The target is ribosome-binding factor A from Brockia lithotrophica: MGKVRAMRVAEGIRREVGELLLRGVKDPRLKHFHVTRVEVSQDLSVARVHVGFLGPEAEEAAAFAALERAAGFFRSEVGKVLGLRHAPEIRFHLDPSARHSQRIQELLREVREEASASPGFAQDSQEPERGTFEEPHG

The starting antibody Fv, numbered sequentially along each chain: VH: EVQLVESGGGLVQPGGSLRLSCSASGFTFSYHFMHWVRQVPGKGLVWISFTAAEEDYTAYADSVRGRFIISRDNAKNTLYLEMNNLRGEDTAVYYCAREEIGYSDWGQGTLVTVSS VL: DIQLTQSPDSLAVSLGERATINCKSSQSLFDSPLGNNLLNWYQQRPGQPPRLLIHWASRRASGVPDRFSGSGFGTDFTLTITSLQAEDVAIYYCQQSFSEVPTFGQGTKLEIK

Backbone model:
Amino acid sequence: MGKVRAMRVAEGIRREVGELLLRGVKDPRLKHFHVTRVEVSQDLSVARVHVGFLGPEAEEAAAFAALERAAGFFRSEVGKVLGLRHAPEIRFHLDPSARHSQRIQELLREVREEASASPGFAQDSQEPERGTFEEPHG
Amino acid sequence: EVQLVESGGGLVQPGGSLRLSCSASGFTFSYHFMHWVRQVPGKGLVWISFTAAEEDYTAYADSVRGRFIISRDNAKNTLYLEMNNLRGEDTAVYYCAREEIGYSDWGQGTLVTVSS
Amino acid sequence: DIQLTQSPDSLAVSLGERATINCKSSQSLFDSPLGNNLLNWYQQRPGQPPRLLIHWASRRASGVPDRFSGSGFGTDFTLTITSLQAEDVAIYYCQQSFSEVPTFGQGTKLEIK
């Protein structure tokens, strides 16, 4: 069993879940998630997908519950795209470090602009790939 | 459109050093393993090195281990190969490749010539 | 390292006919957790970089015509090109991603007879 194999599957899952969050889901609450990292068990049975939430704080809990309910959809799509005989079970975890980093960037932008309401939204360019993930401890 | 553009090749004397770069665009660079593969003109493909998406794992062919250093800068979408103590047998076209399943995208290559 | 031996080293085939290229691995490339044989095929036309044709023994990459097909299991793999066309003149390489150190076959040169 290879450490590199689990890493390759994790990178594939990160890519595909990220793409699904961006373009493959209809629920607008899920559009605020991004994948921070993915950890895959060595037997490829479980994938821990850590996610950050960049939406309004009041919406986070409901959005995450919706994401968890969609785990079967993500599992099915990941298995199909990556060609896995048995796709890993997808388990989402909310990553507070991504939230803290975004908040810090927002505060720095507000200080720089000297205005209370100037939220810029940065977009990254990307291929059809996406992923989100949360550690069990966070 | 996925593009990979290698640069930094050229003529160097034995024992010298070069640093190759591969500029990536058209995809999320930080999601992919990246590879260097070389080809002596008129000869076959030889894998050199890869780095995992977050640079948390690297691997090298025995022929270059200890002399070549792969690295990446995900903020700049750039892959690097630092080549030290170059030898005549290192003369080749060096390709940058993106891994999805297999090496789905390749650059056009950059020629490194090691000659007195 | 896993050695890949291709056969033949070269072949010439008439337009519209079938070409068959074999790749033999020094050990099995079947990865039980993935459920796949980790053997890929590449085409390299003169003066061009390699192009992925087949991944995981039998799966065509995006944009590859269906006249290209791969098969095999374990140690023995085959690339088949039906209805050979002029643009198929190239060197074909197999490559394994089973071990940490990927390796390529020596290449098979395909020419028009």

Every structure and every change in binding described here comes from computation, not from experiment.

## Heavy-chain 33 and light-chain 35

Once tyrosine is introduced in place of heavy-chain Phe33, with arginine in place of light-chain Gly35, the predicted interaction weakens sharply. Phe33, in CDR-H1, lies against the target's helical Met7, Arg8 and Glu11, while Gly35, in CDR-L1, grazes its Arg85. The candidate cannot be placed reliably, so there are no new contacts to read. A crowded hydroxyl or repulsion between arginines could be responsible.

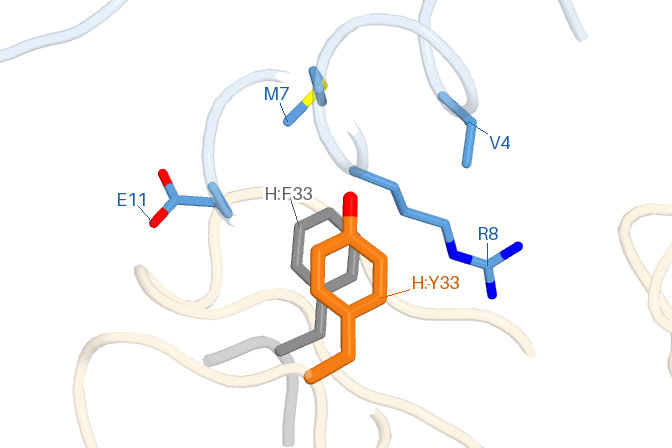
Tyrosine in place of heavy-chain Phe33 near target Val4, Met7, Arg8 and Glu11, with the old side chain gray, the new one orange and target residues blue. These views use one predicted model apiece and draw its polar contacts as dashes; the text follows the consensus of the predictions, so the two can differ.

## Heavy-chain 31

With phenylalanine in place of heavy-chain Tyr31, predicted affinity holds about steady. Either CDR-H1 ring rests against target Arg14 and Arg15, so the hydroxyl seems dispensable. The pose shifts, loosening light-chain Asp31 from target Arg5 and light-chain Glu100 from target Val4, and the starting design remains the incumbent.

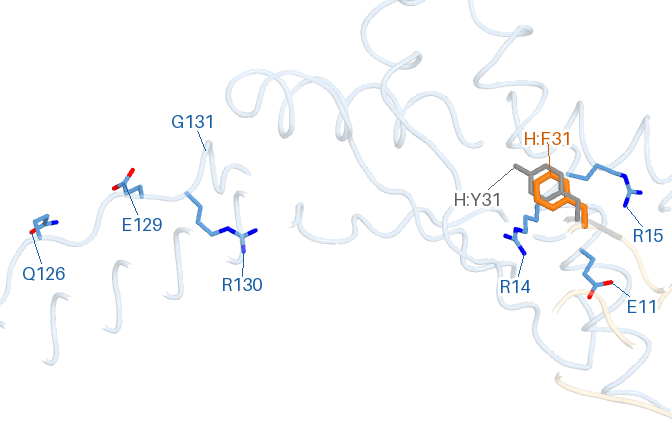
Phenylalanine in place of heavy-chain Tyr31, with target residues including Glu11, Arg14 and Arg15.

## Heavy-chain 53 and light-chain 34

Compared with the incumbent, the candidate carrying histidine in place of heavy-chain Ala53 and tyrosine in place of light-chain Leu34 shows a large loss of predicted affinity. Ala53, in CDR-H2, sits against target Glu11, and Leu34, in CDR-L1, against target Arg5 and Leu44. No trustworthy pose emerges. Either ring may be too bulky for its site, but the two cannot be judged separately.

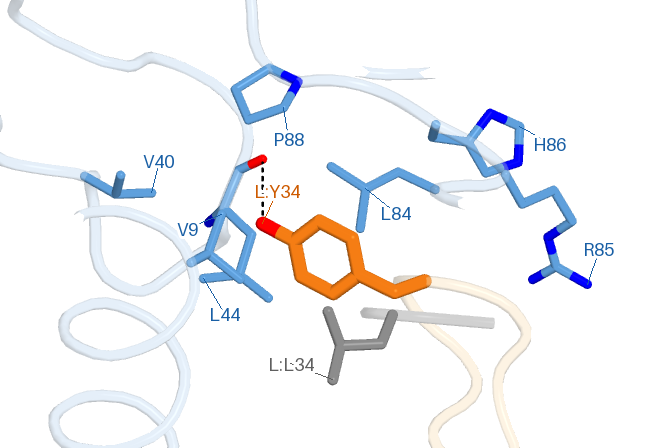
Tyrosine in place of light-chain Leu34, with target residues including Leu44, Leu84, Arg85 and His86.

## Heavy-chain 28 and light-chain 101

Isoleucine in place of heavy-chain Thr28, with threonine in place of light-chain Val101, renders the binder neither more nor less potent in the prediction. Although the pose shifts, neither position, in CDR-H1 and CDR-L3 respectively, touches the target consistently before or after. That probably explains the indifference to polarity, and neither mutation is kept.

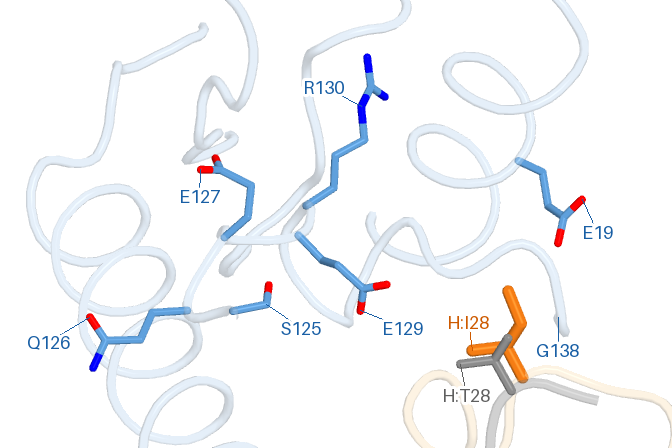
Isoleucine in place of heavy-chain Thr28, with target residues including Glu19, Gln126 and Glu127.

## Heavy-chain 53

The model suggests that glycine in place of heavy-chain Ala53 leaves affinity higher than before. Where alanine leaned on target Glu11, glycine hydrogen-bonds to it through the backbone. The pose adjusts: heavy-chain Phe33 makes its own backbone hydrogen bond to Glu11 and reaches target Val4, and the backbone of heavy-chain Tyr31 bonds to target Arg15.

Removing the methyl group seems to let the main chain approach the helix, which would also fit the earlier result with histidine. This candidate becomes the incumbent.

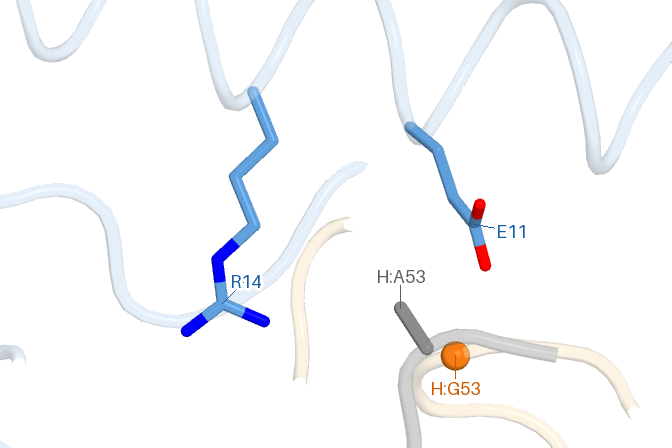
Glycine in place of heavy-chain Ala53, beside target Glu11 and Arg14.

## Heavy-chain 52 and light-chain 97

Once proline goes in place of heavy-chain Ala52 and threonine in place of light-chain Ser97, the modelled interaction strengthens. The contacts do not explain why. Proline only brushes target Met7 and Glu11, as alanine did, and the threonine in CDR-L3 gives up serine's faint contact with target Arg8. Heavy-chain Phe33 also leaves target Val4, and light-chain Leu34 loses a main-chain hydrogen bond with target Arg85. Proline may stiffen CDR-H2, but that is conjecture. Both mutations are carried forward.

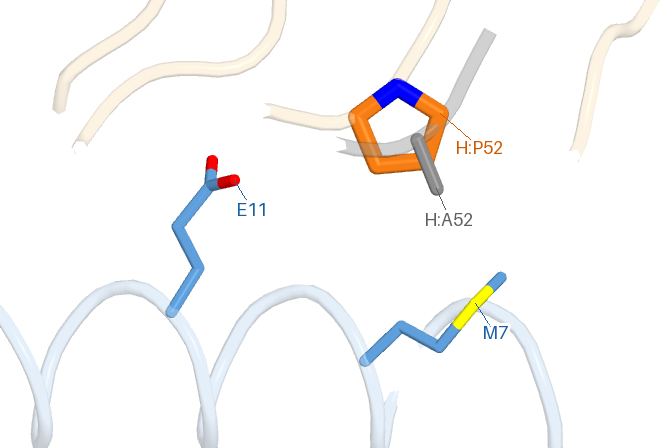
Proline in place of heavy-chain Ala52, beside target Met7 and Glu11.

## Heavy-chain 57 and light-chain 35

With asparagine in place of heavy-chain Tyr57 and methionine in place of light-chain Gly35, computed affinity falls. The CDR-H2 tyrosine covers target Lys3, Val4 and Met7; asparagine hydrogen-bonds to Lys3 and keeps Met7 but abandons Val4. Methionine, like glycine, hardly meets target Arg85. Heavy-chain Glu54 and Glu55 lose packing against target Arg14 and Met7, and light-chain Asn36 loses its hydrogen bond to target Gly83. A small amide may be a poor substitute for the ring's broad surface, though methionine could share the blame.

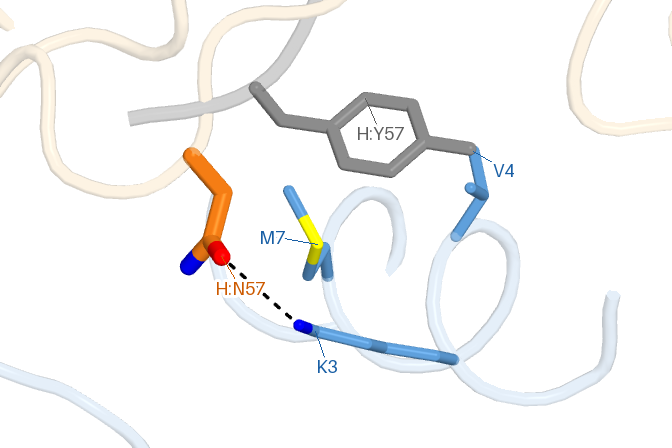
Asparagine in place of heavy-chain Tyr57, near target Lys3, Val4 and Met7.

## Light-chain 59

Relative to the incumbent, the binder with methionine in place of light-chain Arg59 shows a loss of predicted affinity. The CDR-L2 arginine lies against target Gly83 and hydrogen-bonds to its backbone. Methionine keeps the touch but has no donor to offer. Light-chain Gly35 gains a backbone hydrogen bond to target Arg85, and light-chain Trp56 meets target Leu84, yet these apparently do not compensate. Arginine stays.

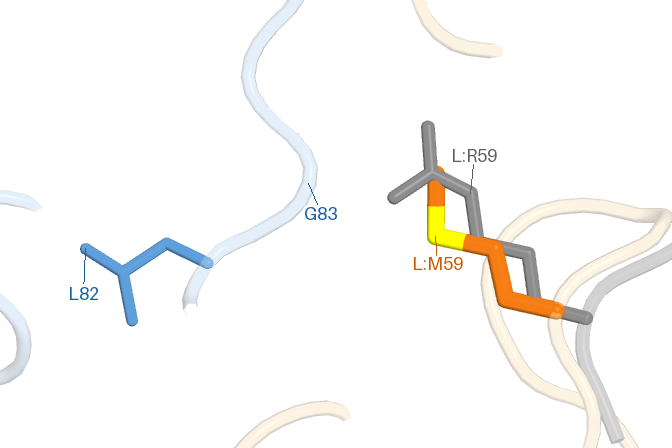
Methionine in place of light-chain Arg59, beside target Leu82 and Gly83.

## Light-chain 31 and 34

Asparagine in place of light-chain Asp31, together with proline in place of light-chain Leu34, is predicted to render the binder far less potent. The salt bridge from Asp31 to target Arg5 becomes a neutral hydrogen bond. Proline leaves target Arg5 and Leu44 for Leu84, making main-chain hydrogen bonds with Arg85 and His86.

Light-chain Pro33 also loses Arg5, and light-chain Asn36 and Arg59 lose their bonds to target Gly83. Despite some new packing elsewhere, CDR-L1 appears to have traded away its hold around Arg5, through either mutation or both.

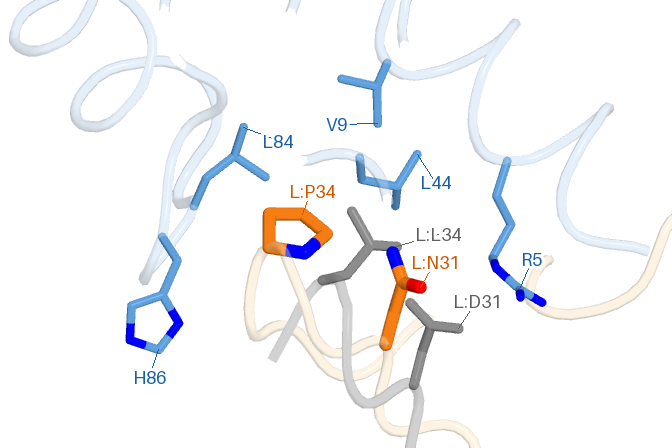
Proline in place of light-chain Leu34 and asparagine in place of light-chain Asp31, near target Arg5, Leu44, Leu84 and His86.

## Heavy-chain 33

The model suggests that valine in place of heavy-chain Phe33 leaves affinity far lower than before. Phenylalanine spans target Met7, Arg8 and Glu11, whereas valine reaches only Glu11 and loses the backbone hydrogen bond to it. Heavy-chain Phe50 picks up Met7, but heavy-chain Glu54 and Glu55 lose packing. This lone mutation suggests that the ring's reach across the helix matters, and the earlier tyrosine candidate hints that the fit is tight.

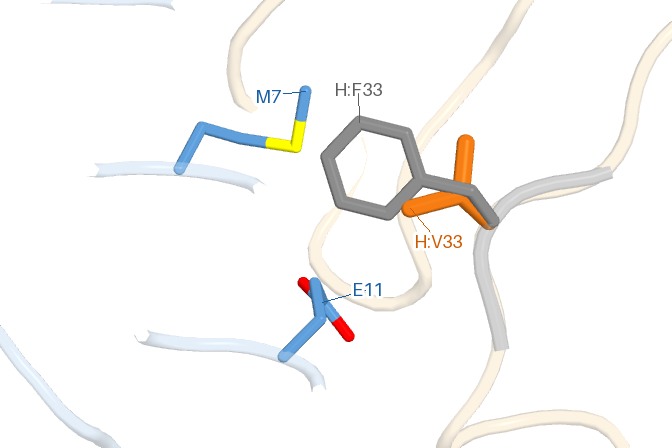
Valine in place of heavy-chain Phe33 near target Met7 and Glu11, with the old binder laid onto the new pose.

## Light-chain 33 and 99

Once alanine is introduced in place of light-chain Pro33, with isoleucine in place of light-chain Ser99, the predicted interaction weakens. Proline touches target Arg5 and Leu44, and alanine retains only Leu44. In CDR-L3, serine's marginal contact with target Met1 disappears, and elsewhere light-chain Trp56 slips off target Gly83. Less cover over Arg5 is a plausible cause, although the pairing leaves that open.

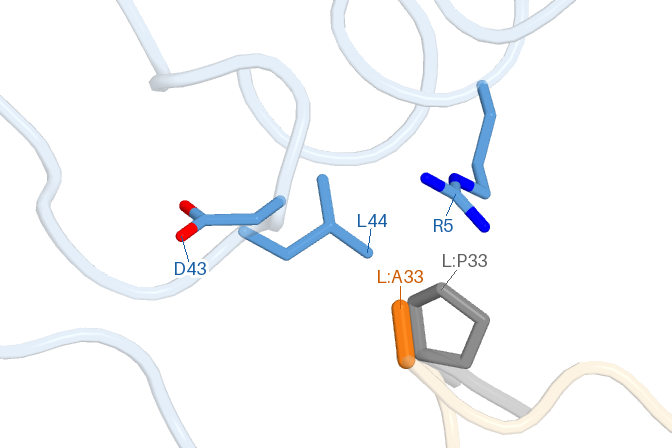
Alanine in place of light-chain Pro33, near target Arg5, Asp43 and Leu44.

## Heavy-chain 54 and light-chain 35

With glutamine in place of heavy-chain Glu54 and glutamate in place of light-chain Gly35, predicted affinity rises. The CDR-H2 glutamine gives up a salt bridge to target Arg14 but still lies against it, and reaches the target's strand, touching Arg37 and hydrogen-bonding to the backbone of Val38. An amide can donate such a bond, which a carboxylate cannot.

The new glutamate settles against target Arg85, bonds to it through the backbone, and hydrogen-bonds to His86. An acid plausibly suits this basic loop better than the arginine or methionine tried earlier. The backbone of light-chain Thr97 gains a bond to target Arg8, while heavy-chain Phe33 loses its bond to Glu11, and heavy-chain Glu55 and Tyr57 leave Met7 and Val4 respectively. The pair enters the incumbent with the credit undivided.

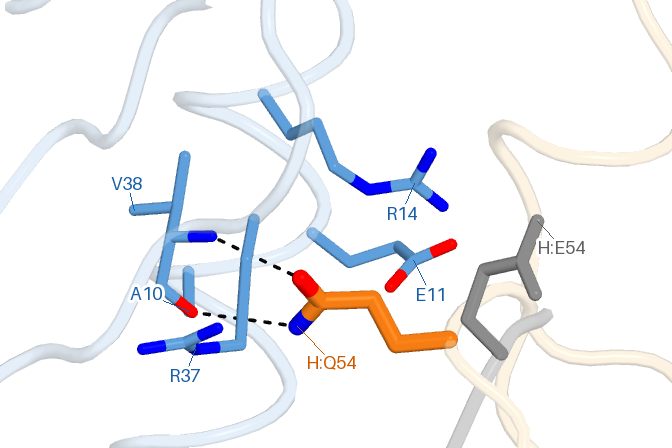
Glutamine in place of heavy-chain Glu54, with target residues including Arg14, Arg37 and Val38.

## Heavy-chain 50 and 99

Against the incumbent, the candidate with valine in place of heavy-chain Phe50 and leucine in place of heavy-chain Glu99 shows a steep loss of computed affinity. Phe50, in CDR-H2, covers target Val4, and Glu99, in CDR-H3, forms a salt bridge with target Arg8. Neither replacement keeps a stable contact, presumably because valine is too short and leucine is uncharged. Heavy-chain Glu100 finds a salt bridge to target Arg15, but heavy-chain Tyr31 loses its hydrogen bond there.

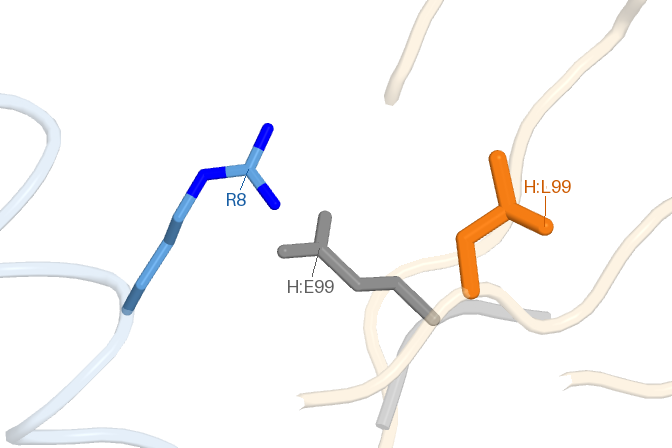
Leucine in place of heavy-chain Glu99, beside target Arg8.

## Light-chain 33

Isoleucine in place of light-chain Pro33 renders the binder about equally potent in the model. It preserves the contacts with target Arg5 and Leu44 and adds Asp43, while light-chain Thr97 loses its bond to target Arg8. Taken with the alanine candidate, this suggests that the position needs some nonpolar bulk more than proline's particular ring. The incumbent keeps proline.

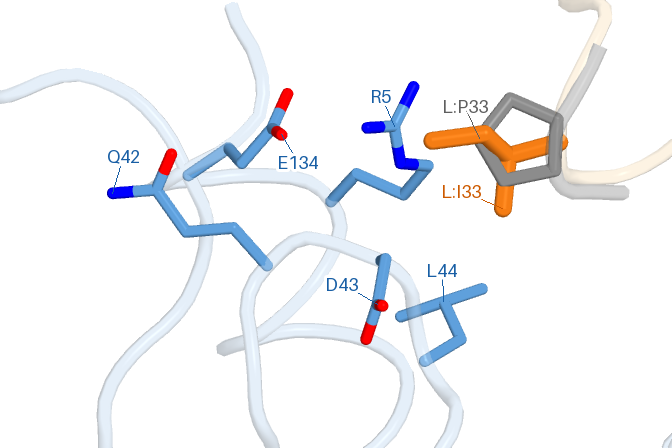
Isoleucine in place of light-chain Pro33, with target residues including Arg5, Asp43 and Leu44.

## Heavy-chain 50 and light-chain 34

The model suggests that isoleucine in place of heavy-chain Phe50, with glutamate in place of light-chain Leu34, leaves affinity much lower than before. Isoleucine loses target Val4 and only skims Arg8, and glutamate moves from target Arg5 and Leu44 to Leu84. As the pose shifts, light-chain Pro33 leaves Leu44, and the hydrogen bonds from heavy-chain Tyr31 to target Arg15 and light-chain Arg59 to target Gly83 break. Both original side chains look well matched to their nonpolar partners, though neither is ever changed alone.

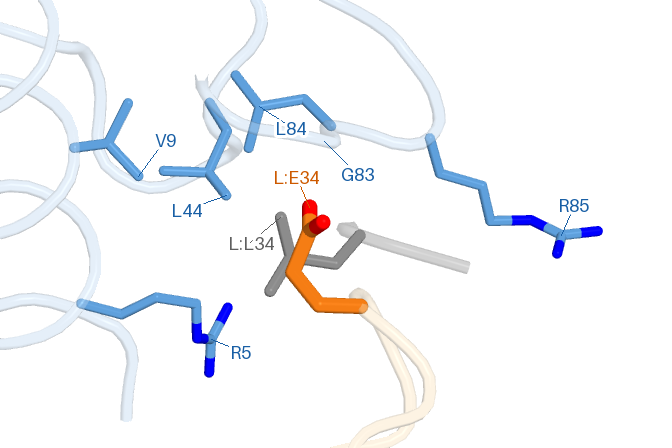
Glutamate in place of light-chain Leu34, with target residues including Arg5, Leu44 and Leu84.

## What the target asks of a binder

The best design carries heavy-chain Pro52, Gly53 and Gln54 with light-chain Glu35 and Thr97. It has a confidently modelled interface and is predicted to bind far better than the start.

Its sequence: VH: EVQLVESGGGLVQPGGSLRLSCSASGFTFSYHFMHWVRQVPGKGLVWISFTPGQEDYTAYADSVRGRFIISRDNAKNTLYLEMNNLRGEDTAVYYCAREEIGYSDWGQGTLVTVSS VL: DIQLTQSPDSLAVSLGERATINCKSSQSLFDSPLENNLLNWYQQRPGQPPRLLIHWASRRASGVPDRFSGSGFGTDFTLTITSLQAEDVAIYYCQQTFSEVPTFGQGTKLEIK

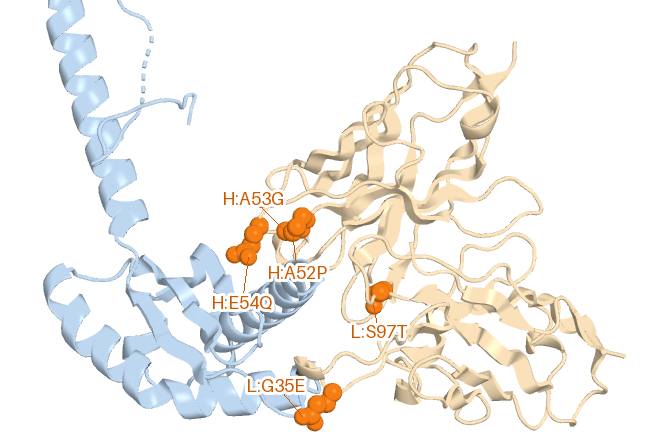
The whole final complex, with the target pale blue, the binder pale orange and the side chains that differ from the start as orange spheres.

Along the target's helix from Lys3 to Arg15, the predictions favor aromatic cover: heavy-chain Phe33 across Met7, Arg8 and Glu11, Phe50 over Val4, Tyr57 by Lys3 and Met7, and tyrosine or phenylalanine at heavy-chain 31 against Arg14 and Arg15. They favor glycine at heavy-chain 53, whose backbone meets target Glu11, and acids at heavy-chain 99 and light-chain 31 for target Arg8 and Arg5.

Around the target's loops, they favor leucine at light-chain 34 and proline or isoleucine at light-chain 33 against Leu44, with light-chain Arg59 donating to the backbone of Gly83. Light-chain Glu35 by target Arg85 and His86 and heavy-chain Gln54 by target Val38 are favored as a pair, as are heavy-chain Pro52 and light-chain Thr97.

The predictions argue against shrinking the aromatics, crowding heavy-chain 53, replacing light-chain Leu34, or removing the partners of target Arg5, Arg8 and Gly83. The evidence is firmest for heavy-chain Phe33 and Gly53 and light-chain Arg59, where single mutations isolate the effect.